Q: The target is an SgcJ/EcaC family oxidoreductase from Alphaproteobacteria, possibly just one domain of it, and the binder is a nanobody, numbered sequentially along its chain.

Target: MRLARYSVPLLLLTAVVFVRSAMAQDLSPDAATRSEIFALVAAEDKAWNSGNAEEFGARVLPNVVFTNIVGMFTVGREPFLRQHRTIFSTIYKGSTNHQTVQHITLLKPDVAIVDTLSVVRGAQHVLPGIQLIDGAIHTRLEQVLVRRKDGWWVASFHNVAVNPVADQPPPTQ

Starting nanobody: QVQLVESGGGLVQVGGSLRLSCVVSGSEFVLYNVGWYRQAPGKRREMVADINFLEDIKYAGSVKGRFTISRDNAKKTSYLQMNNVKPEDTGVYYCRLSLRKTYWGQGTQVTVSS

Computed backbone of the complex, before any changes:
């Protein structure tokens, strides 16, 4: 519930209020926050689908923590970009990615976690140990986001390949 | 079924240059880490350079700045460019392909002479 800024002869007694007590509560993302995070995810898909690593990493922090689907681990924007430039020119050249947002957790007004199911189609090569589901690579991607004045930024990018034995349909939106 | 064939070895003068090639067949080359190793007579085989499938590169300290490793995934080939060679670079150079298993080539001899 959003409080309108009115001087009500208050509190109307009362009725409607708030402020303060009110509401502590539920740190669910509001529509604007959800829209911003969905836009970040959509921009990642667009960048992947055009093979553009610089755009794919446009919103990662300088000290982003990155784990890829085979468990390689890096810290920093440059190794994140380098890895994506390489996979977009080699094993995933010409592939497409589609992410479905499965959950957004708002830890603080300026700290969120977004969890997506990612489906990569058209990979030219599949790494050993990765099993395809319906001809595609499925992953669960978790991103820790921090809000700055110019929007949300990725602090952690942690990906996991879905094994067909554990595959489940995404939650209802 | 995986085969690695090194070539480009031979005699080279101190301070000269040589380019080694490793051609790979029977694999999805792009997925593999590729390494160059060398063995001098009476010595253990040692790493010279490595390039992983994400093209991160490592060099032995003794060759850094003089040797350059590269890969051409379309030709399934790795190259080792050896510049400013020294007598201690003499040995048999092996290509190594690694993922779950490790494969070695037959080796190519490099001899540095004055």
């Amino acid at each position: 519930m959003r409080l309108a800024r009115y001087s009500v002869p208050l509190l109307l007694l009362t009725a409607v209020v708030f402020v303060r007590s009110a509401m502590a509560q539920d740190l669910s993302p509001d529509a604007a926050t959800r829209s911003e995070i969905f836009a970040l995810v959509a921009a990642e898909d667009k960048a992947w689908n055009s093979g553009n690593a610089e755009e794919f990493g446009a919103r990662v922090l300088p000290n982003v923590v990155f784990t890829n689907i085979v468990g390689m681990f890096t810290v920093g924007r440059e190794p994140f970009l380098r890895q994506h430039r390489t996979i977009f020119s080699t094993i995933y050249k010409g592939s497409t990615n589609h992410q479905t947002v499965q959950h957004i957790t708002l830890l603080k007004p300026d700290v969120a976690i977004v969890d997506t199911l990612s489906v990569v189609r058209g990979a030219q090569h599949v790494l050993p140990g990765i099993q395809l589901i319906d001809g595609a690579i499925h992953t669960r991607l978790e991103q820790v986001l921090v809000r700055r004045k110019d929007g949300w930024w990725v602090a952690s990018f942690h990906n996991v390949a879905v094994n067909p034995v554990a595959d489940q349909p995404p939650p209802t939106q | 079924q995986v085969q690695l064939v090194e070539s480009g070895g031979g005699l080279v003068q101190v301070g000269g240059s040589l380019r080694l090639s490793c051609v790979v067949s029977g694999s999805e080359f792009v997925l593999y880490n590729v390494g160059w190793y060398r063995q001098a007579p009476g010595k253990r085989r040692e790493m010279v350079a490595d390039i992983n499938f994400l093209e991160d590169i490592k060099y032995a300290g003794s060759v850094k700045g003089r040797f350059t490793i590269s890969r051409d995934n379309a030709k399934k080939t790795s190259y080792l460019q050896m510049n400013n060679v020294k007598p201690e670079d003499t040995g048999v150079y092996y290509c190594r392909l690694s993922l779950r298993k490790t494969y070695w080539g037959q080796g190519t001899q490099v001899t540095v002479s004055s």

How does the nanobody sit?

A: All structures and binding effects here are computed predictions, not measurements. In CDR1, Val30 rests on the target's Thr90, Ile91 and His125, and Leu31 on His125 and Leu127, all loop residues. In CDR2, Phe53 meets the target's Met72 and Leu127, while Leu54 lies against Met72 and Gln83 and forms a backbone hydrogen bond to Thr86. Glu55 also touches Thr86, and Asp56 forms a salt bridge with the target's Arg82. CDR3 places Leu99 on the target's Pro128. This design is the first parent sequence, and any variant predicted to improve on its parent replaces it.

Q: What happens with F53M, L54G and L99I together?

A: The variant is predicted to weaken binding, and no reliable pose emerges. Methionine removes the aromatic ring from the target's Met72 and Leu127, and glycine leaves no side chain to cover Met72 and Gln83. Lost nonpolar packing is a plausible cause, though the change at 99 may contribute. The parent sequence stays.

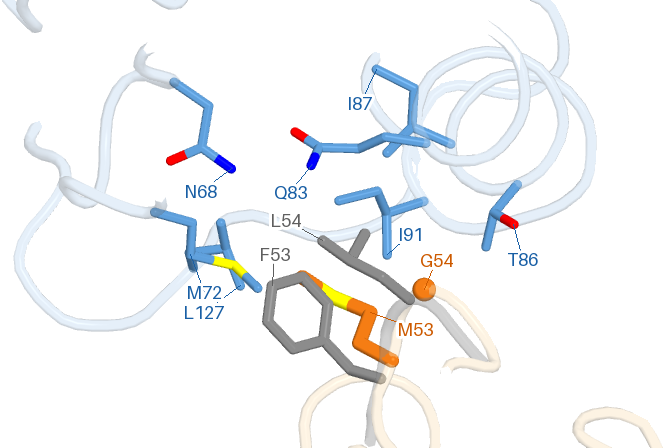
F53M and L54G laid onto the earlier pose near the target's Met72, Gln83 and Leu127, with old side chains gray, new ones orange and target residues blue. Only one of the repeated predictions is pictured each time, with dashes for its possible hydrogen bonds; a bond that most other predictions lack is treated as absent in the text.

Q: What about L31V in CDR1?

A: It is predicted to strengthen binding. Valine keeps leucine's contacts with the target's His125 and Leu127 and adds Pro128. The nanobody's Tyr32 now meets Pro128 too, and Phe53 reaches the target's Val70 and Ile91, although Val30 leaves Thr90. The shorter side chain may let the surfaces settle closer. This variant becomes the parent sequence.

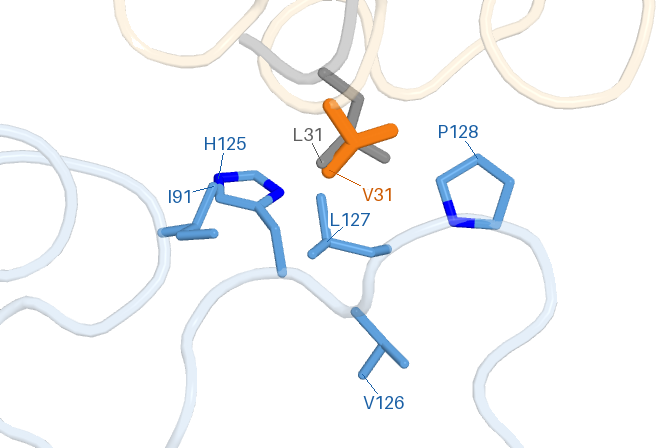
L31V beside the target's His125, Leu127 and Pro128.

Q: And V30N, next door?

A: That is expected to hurt badly. Val30 lies on the target's Ile91 and His125, whereas the asparagine variant has no dependable pose. A polar amide probably pays to shed its water beside Ile91 and gets little in return. Valine stays.

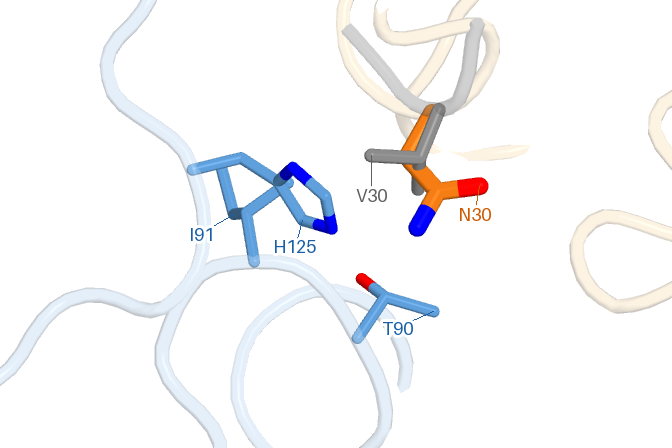
V30N near the target's Thr90, Ile91 and His125.

Q: How does the combination of V31A, L54I, L99M and R100Y fare?

A: It is predicted to weaken binding. Ala31 keeps only the target's Leu127, losing His125 and Pro128. Met99 holds Pro128 but gives up Leu127, and Tyr100 covers Pro128 and Gly129 without arginine's hydrogen bond to the Pro128 backbone. Ile54 preserves leucine's contacts. A looser grip on the target's Pro128 loop may be responsible, but no substitution is isolated, and none is kept.

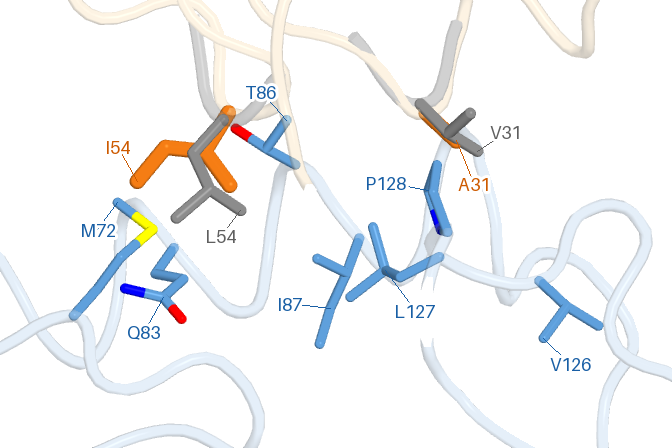
L54I and V31A with the target's Met72, Gln83, Thr86 and Leu127.

Q: What do F53P, E55I, D56L and R100F do?

A: They are expected to hurt severely, leaving the pose uncertain. In the parent sequence, Phe53 spans the target's Val70, Met72, Ile91 and Leu127, a nonpolar patch that proline could hardly cover. Glu55, which touches Thr86, is also replaced, as are the side chains behind the Arg82 salt bridge and the hydrogen bond to Pro128. Any of these could matter, and all are discarded.

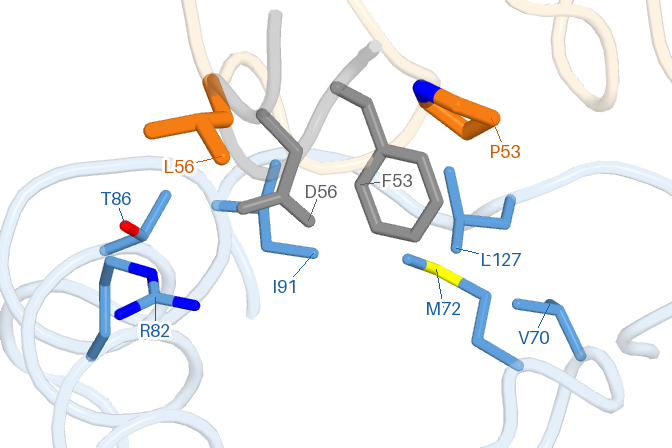
F53P and D56L near the target's Val70, Met72, Arg82, Ile91 and Leu127.

Q: What is the effect of E28D in CDR1?

A: This substitution is expected to help. Glutamate only grazes the target's His125 and Val126, but aspartate sits against His125 and hydrogen-bonds to it. The charge is the same, so the shorter side chain probably positions the carboxylate better. Asp28 joins the parent sequence.

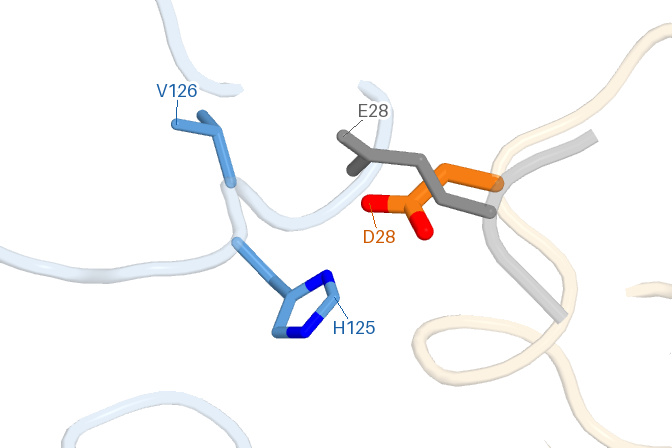
E28D beside the target's His125 and Val126.

Q: How about L54H in CDR2?

A: It is predicted to weaken binding greatly. Leucine nestles between the target's Met72, on a strand, and Gln83, on a helix; with histidine, the nanobody cannot be placed with confidence. A flat, polar ring seems ill suited to that spot, and leucine remains.

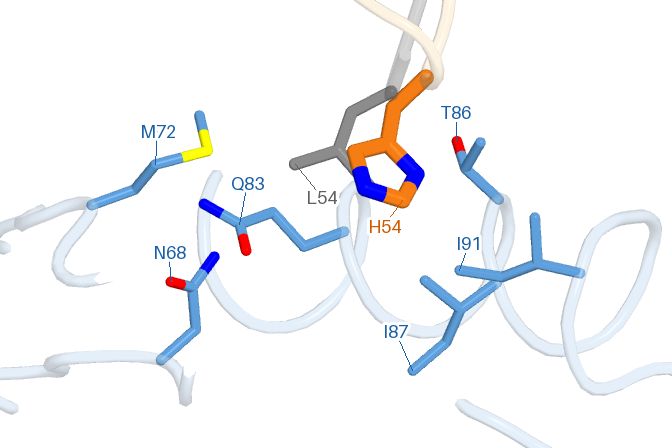
L54H laid onto the earlier pose near the target's Met72, Gln83 and Thr86.

Q: Suppose D28S, Y32L, N52G and L54I come together?

A: The variant is expected to hurt a great deal, and it yields no trustworthy pose. It replaces the carboxylate bonded to the target's His125 and the ring on Pro128. Asn52 only brushes the target's Met72, but glycine could loosen CDR2. Ile54 keeps its contacts in an earlier variant, so it is a less obvious suspect. The parent sequence stands.

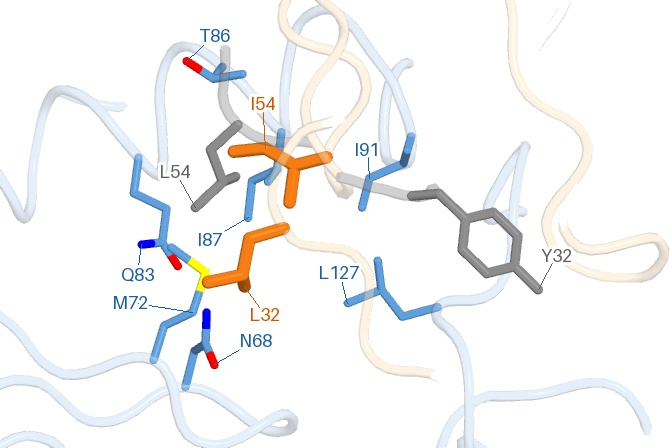
L54I and Y32L with the target's Met72, Gln83, Thr86 and Leu127.

Q: What comes of Y32W, D56K and R100Y?

A: Together they are predicted to weaken binding. Trp32 still meets the target's Pro128, and Tyr100, like arginine, meets Pro128 and Gly129. Lys56 loses aspartate's salt bridge and finds no lasting partner. A positive charge near the target's Arg82 may be unfavorable, though the larger rings could also fit poorly. None carries forward.

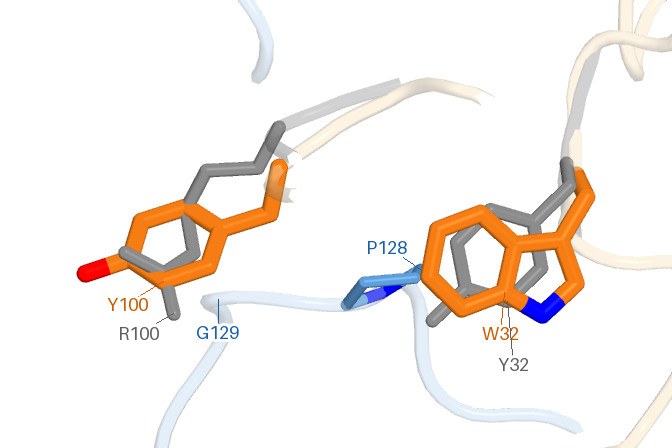
R100Y and Y32W beside the target's Pro128 and Gly129.

Q: And D56E with L99S and R100L?

A: This set is expected to help, which the contacts do not explain. Glu56 gives up the salt bridge to the target's Arg82 and only skims Met72 and Gln83. Ser99 and Leu100 stay on Pro128 but lose Leu127 and Gly129 respectively, and Tyr32 slips off Pro128. The salt bridge appears dispensable here. All three substitutions enter the parent sequence.

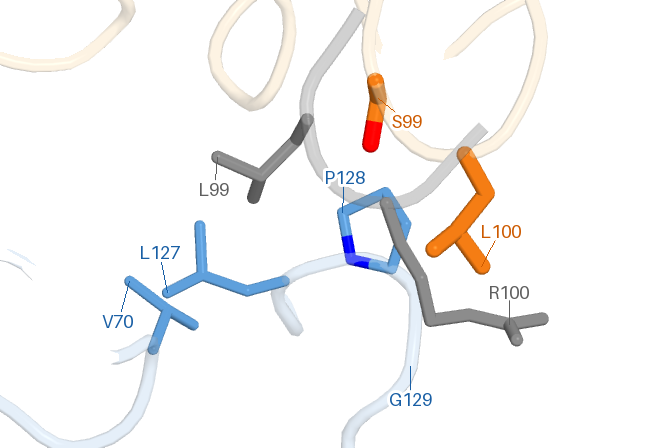
R100L and L99S near the target's Leu127, Pro128 and Gly129.

Q: What about V30I, L100I, K101E and T102S?

A: The variant is predicted to strengthen binding. Ile30 keeps valine's partners, the target's Ile91 and His125, and its extra carbon may fill the space better. Ile100 stays on Pro128, and Tyr32 returns to it. Glu101, unlike lysine, just reaches Pro128, while position 102 has no steady contact either way. The credit cannot be divided, and all four are carried forward.

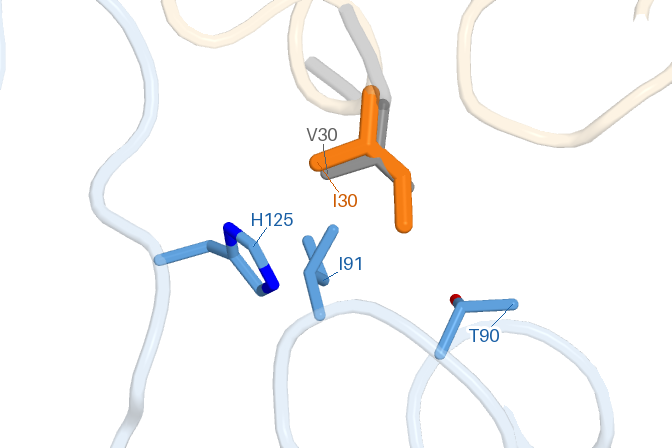
V30I beside the target's Thr90, Ile91 and His125.

Q: How do D28N, L54K, E56I and I100N turn out?

A: They are expected to hurt heavily, and the nanobody adopts a different pose. Asn28 moves from the target's His125 to Met72, and Lys54 leaves Met72, Gln83 and Thr86 for Gln124 and His125. Asn100 trades Pro128 for Arg85 and a backbone hydrogen bond to Ser89, while Ile56 has no stable contact. Putting charged or polar groups at nonpolar contacts may dislodge the original arrangement. The parent sequence is unchanged.

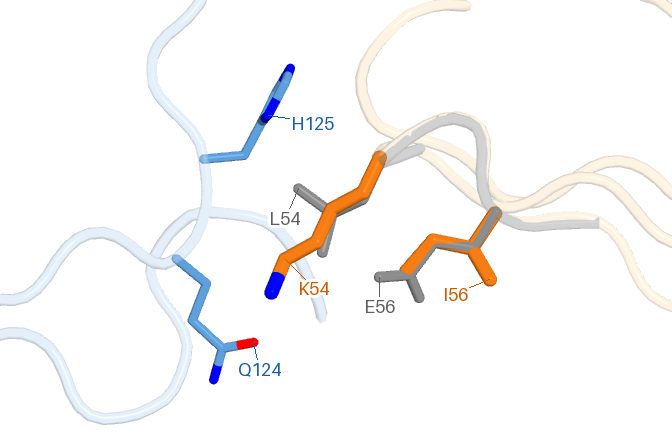
L54K and E56I, with the old binder laid onto the new pose, and the target's Gln124 and His125.

Q: What does D28P do alone?

A: It is predicted to weaken binding. Proline cannot make aspartate's hydrogen bond and hardly reaches the target's His125, and the nanobody's Ile100 also loses Pro128. The missing bond is a likely cause, perhaps along with a stiffer CDR1 backbone. Aspartate is retained.

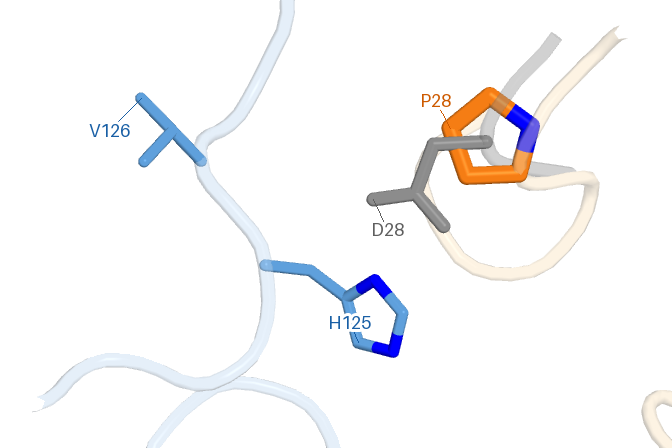
D28P near the target's His125 and Val126.

Q: And Y32V?

A: That substitution is expected to hurt sharply. Tyrosine rests on the target's Pro128, as aromatic rings often do with proline, while valine makes no steady contact. Yet an earlier variant is predicted to improve despite losing this contact, so the ring may also support the nanobody's own loops. Tyr32 stays.

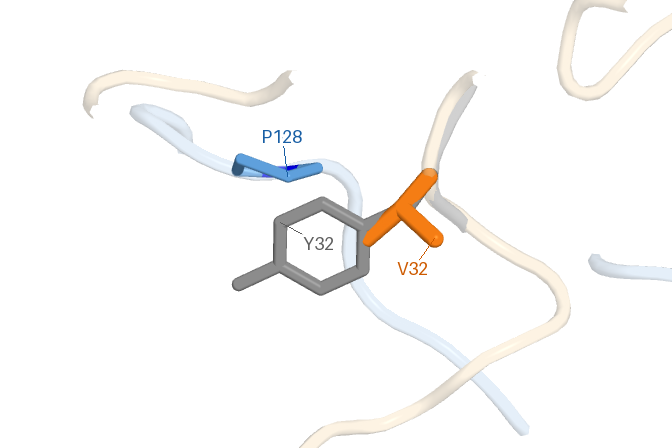
Y32V beside the target's Pro128.

Q: What happens with V31W?

A: It is predicted to weaken binding drastically. Valine tucks against the target's His125, Leu127 and Pro128, whereas tryptophan gives no convincing pose. The bulky ring probably lacks room, consistent with valine's predicted advantage over leucine. The parent sequence keeps Val31.

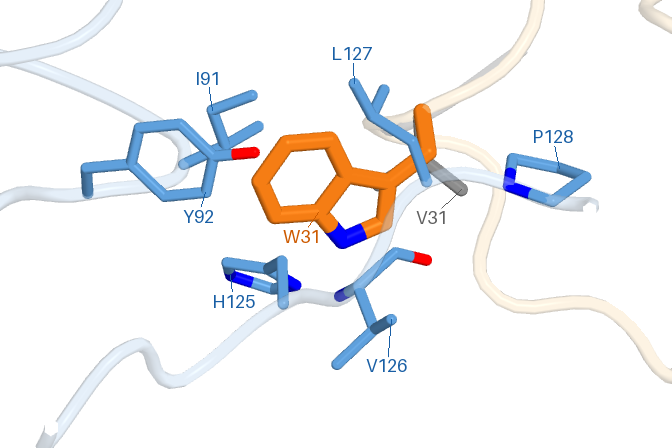
V31W laid onto the earlier pose near the target's His125, Leu127 and Pro128.

Q: What about D28P with E56D and I100R?

A: The combination is expected to hurt. Asp56 restores the salt bridge to the target's Arg82, but Pro28 again lacks the hydrogen bond to His125, and Arg100 touches Gly129 instead of Pro128. D28P is predicted to weaken binding by itself, so the other two are not necessarily harmful; they simply fail to rescue it. The variant is set aside.

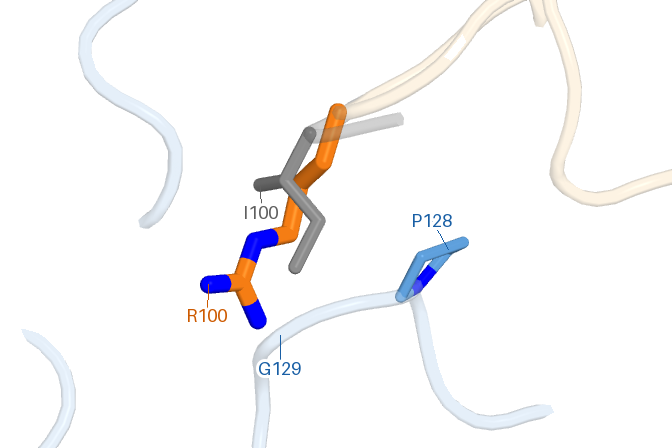
I100R beside the target's Pro128 and Gly129.

Q: Which design is best overall?

A: The one carrying E28D, V30I, L31V, D56E, L99S, R100I, K101E and T102S. It is predicted to bind far more strongly than the start, with a confidently modelled interface.

Final nanobody: QVQLVESGGGLVQVGGSLRLSCVVSGSDFIVYNVGWYRQAPGKRREMVADINFLEEIKYAGSVKGRFTISRDNAKKTSYLQMNNVKPEDTGVYYCRLSSIESYWGQGTQVTVSS

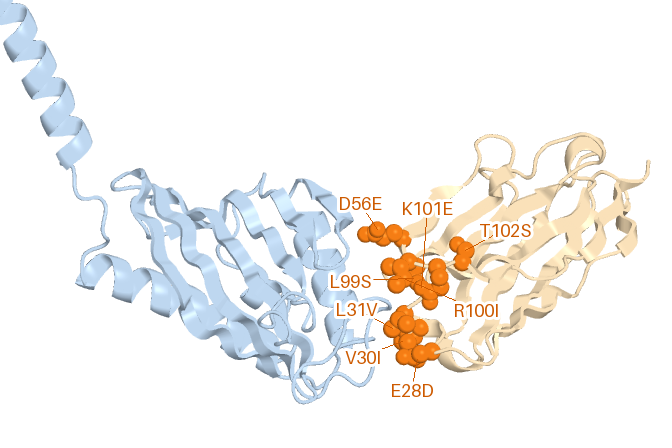
The whole final complex, with the target pale blue, the binder pale orange and side chains that differ from the start as orange spheres.

Q: What does this target want from a binder?

A: The predictions favor closely fitted, mostly nonpolar side chains, with a short acidic one, Asp28, hydrogen-bonding to the target's His125. The rest of CDR1 does best with valine or isoleucine at 30 against Ile91 and His125, a compact valine at 31 against His125, Leu127 and Pro128, and tyrosine at 32 on Pro128.

In CDR2, the favored designs keep Phe53 across the target's Val70, Met72, Ile91 and Leu127, and Leu54 against Met72, Gln83 and Thr86, although position 53 is never changed alone. In CDR3, Ser99 and Ile100 rest on Pro128, with support only from combined substitutions. The salt bridge to the target's Arg82 appears optional.

The predictions argue against proline at the nanobody's position 28, polar replacements such as asparagine at 30 or histidine at 54, a bulky side chain at 31, and shrinking Tyr32 to valine.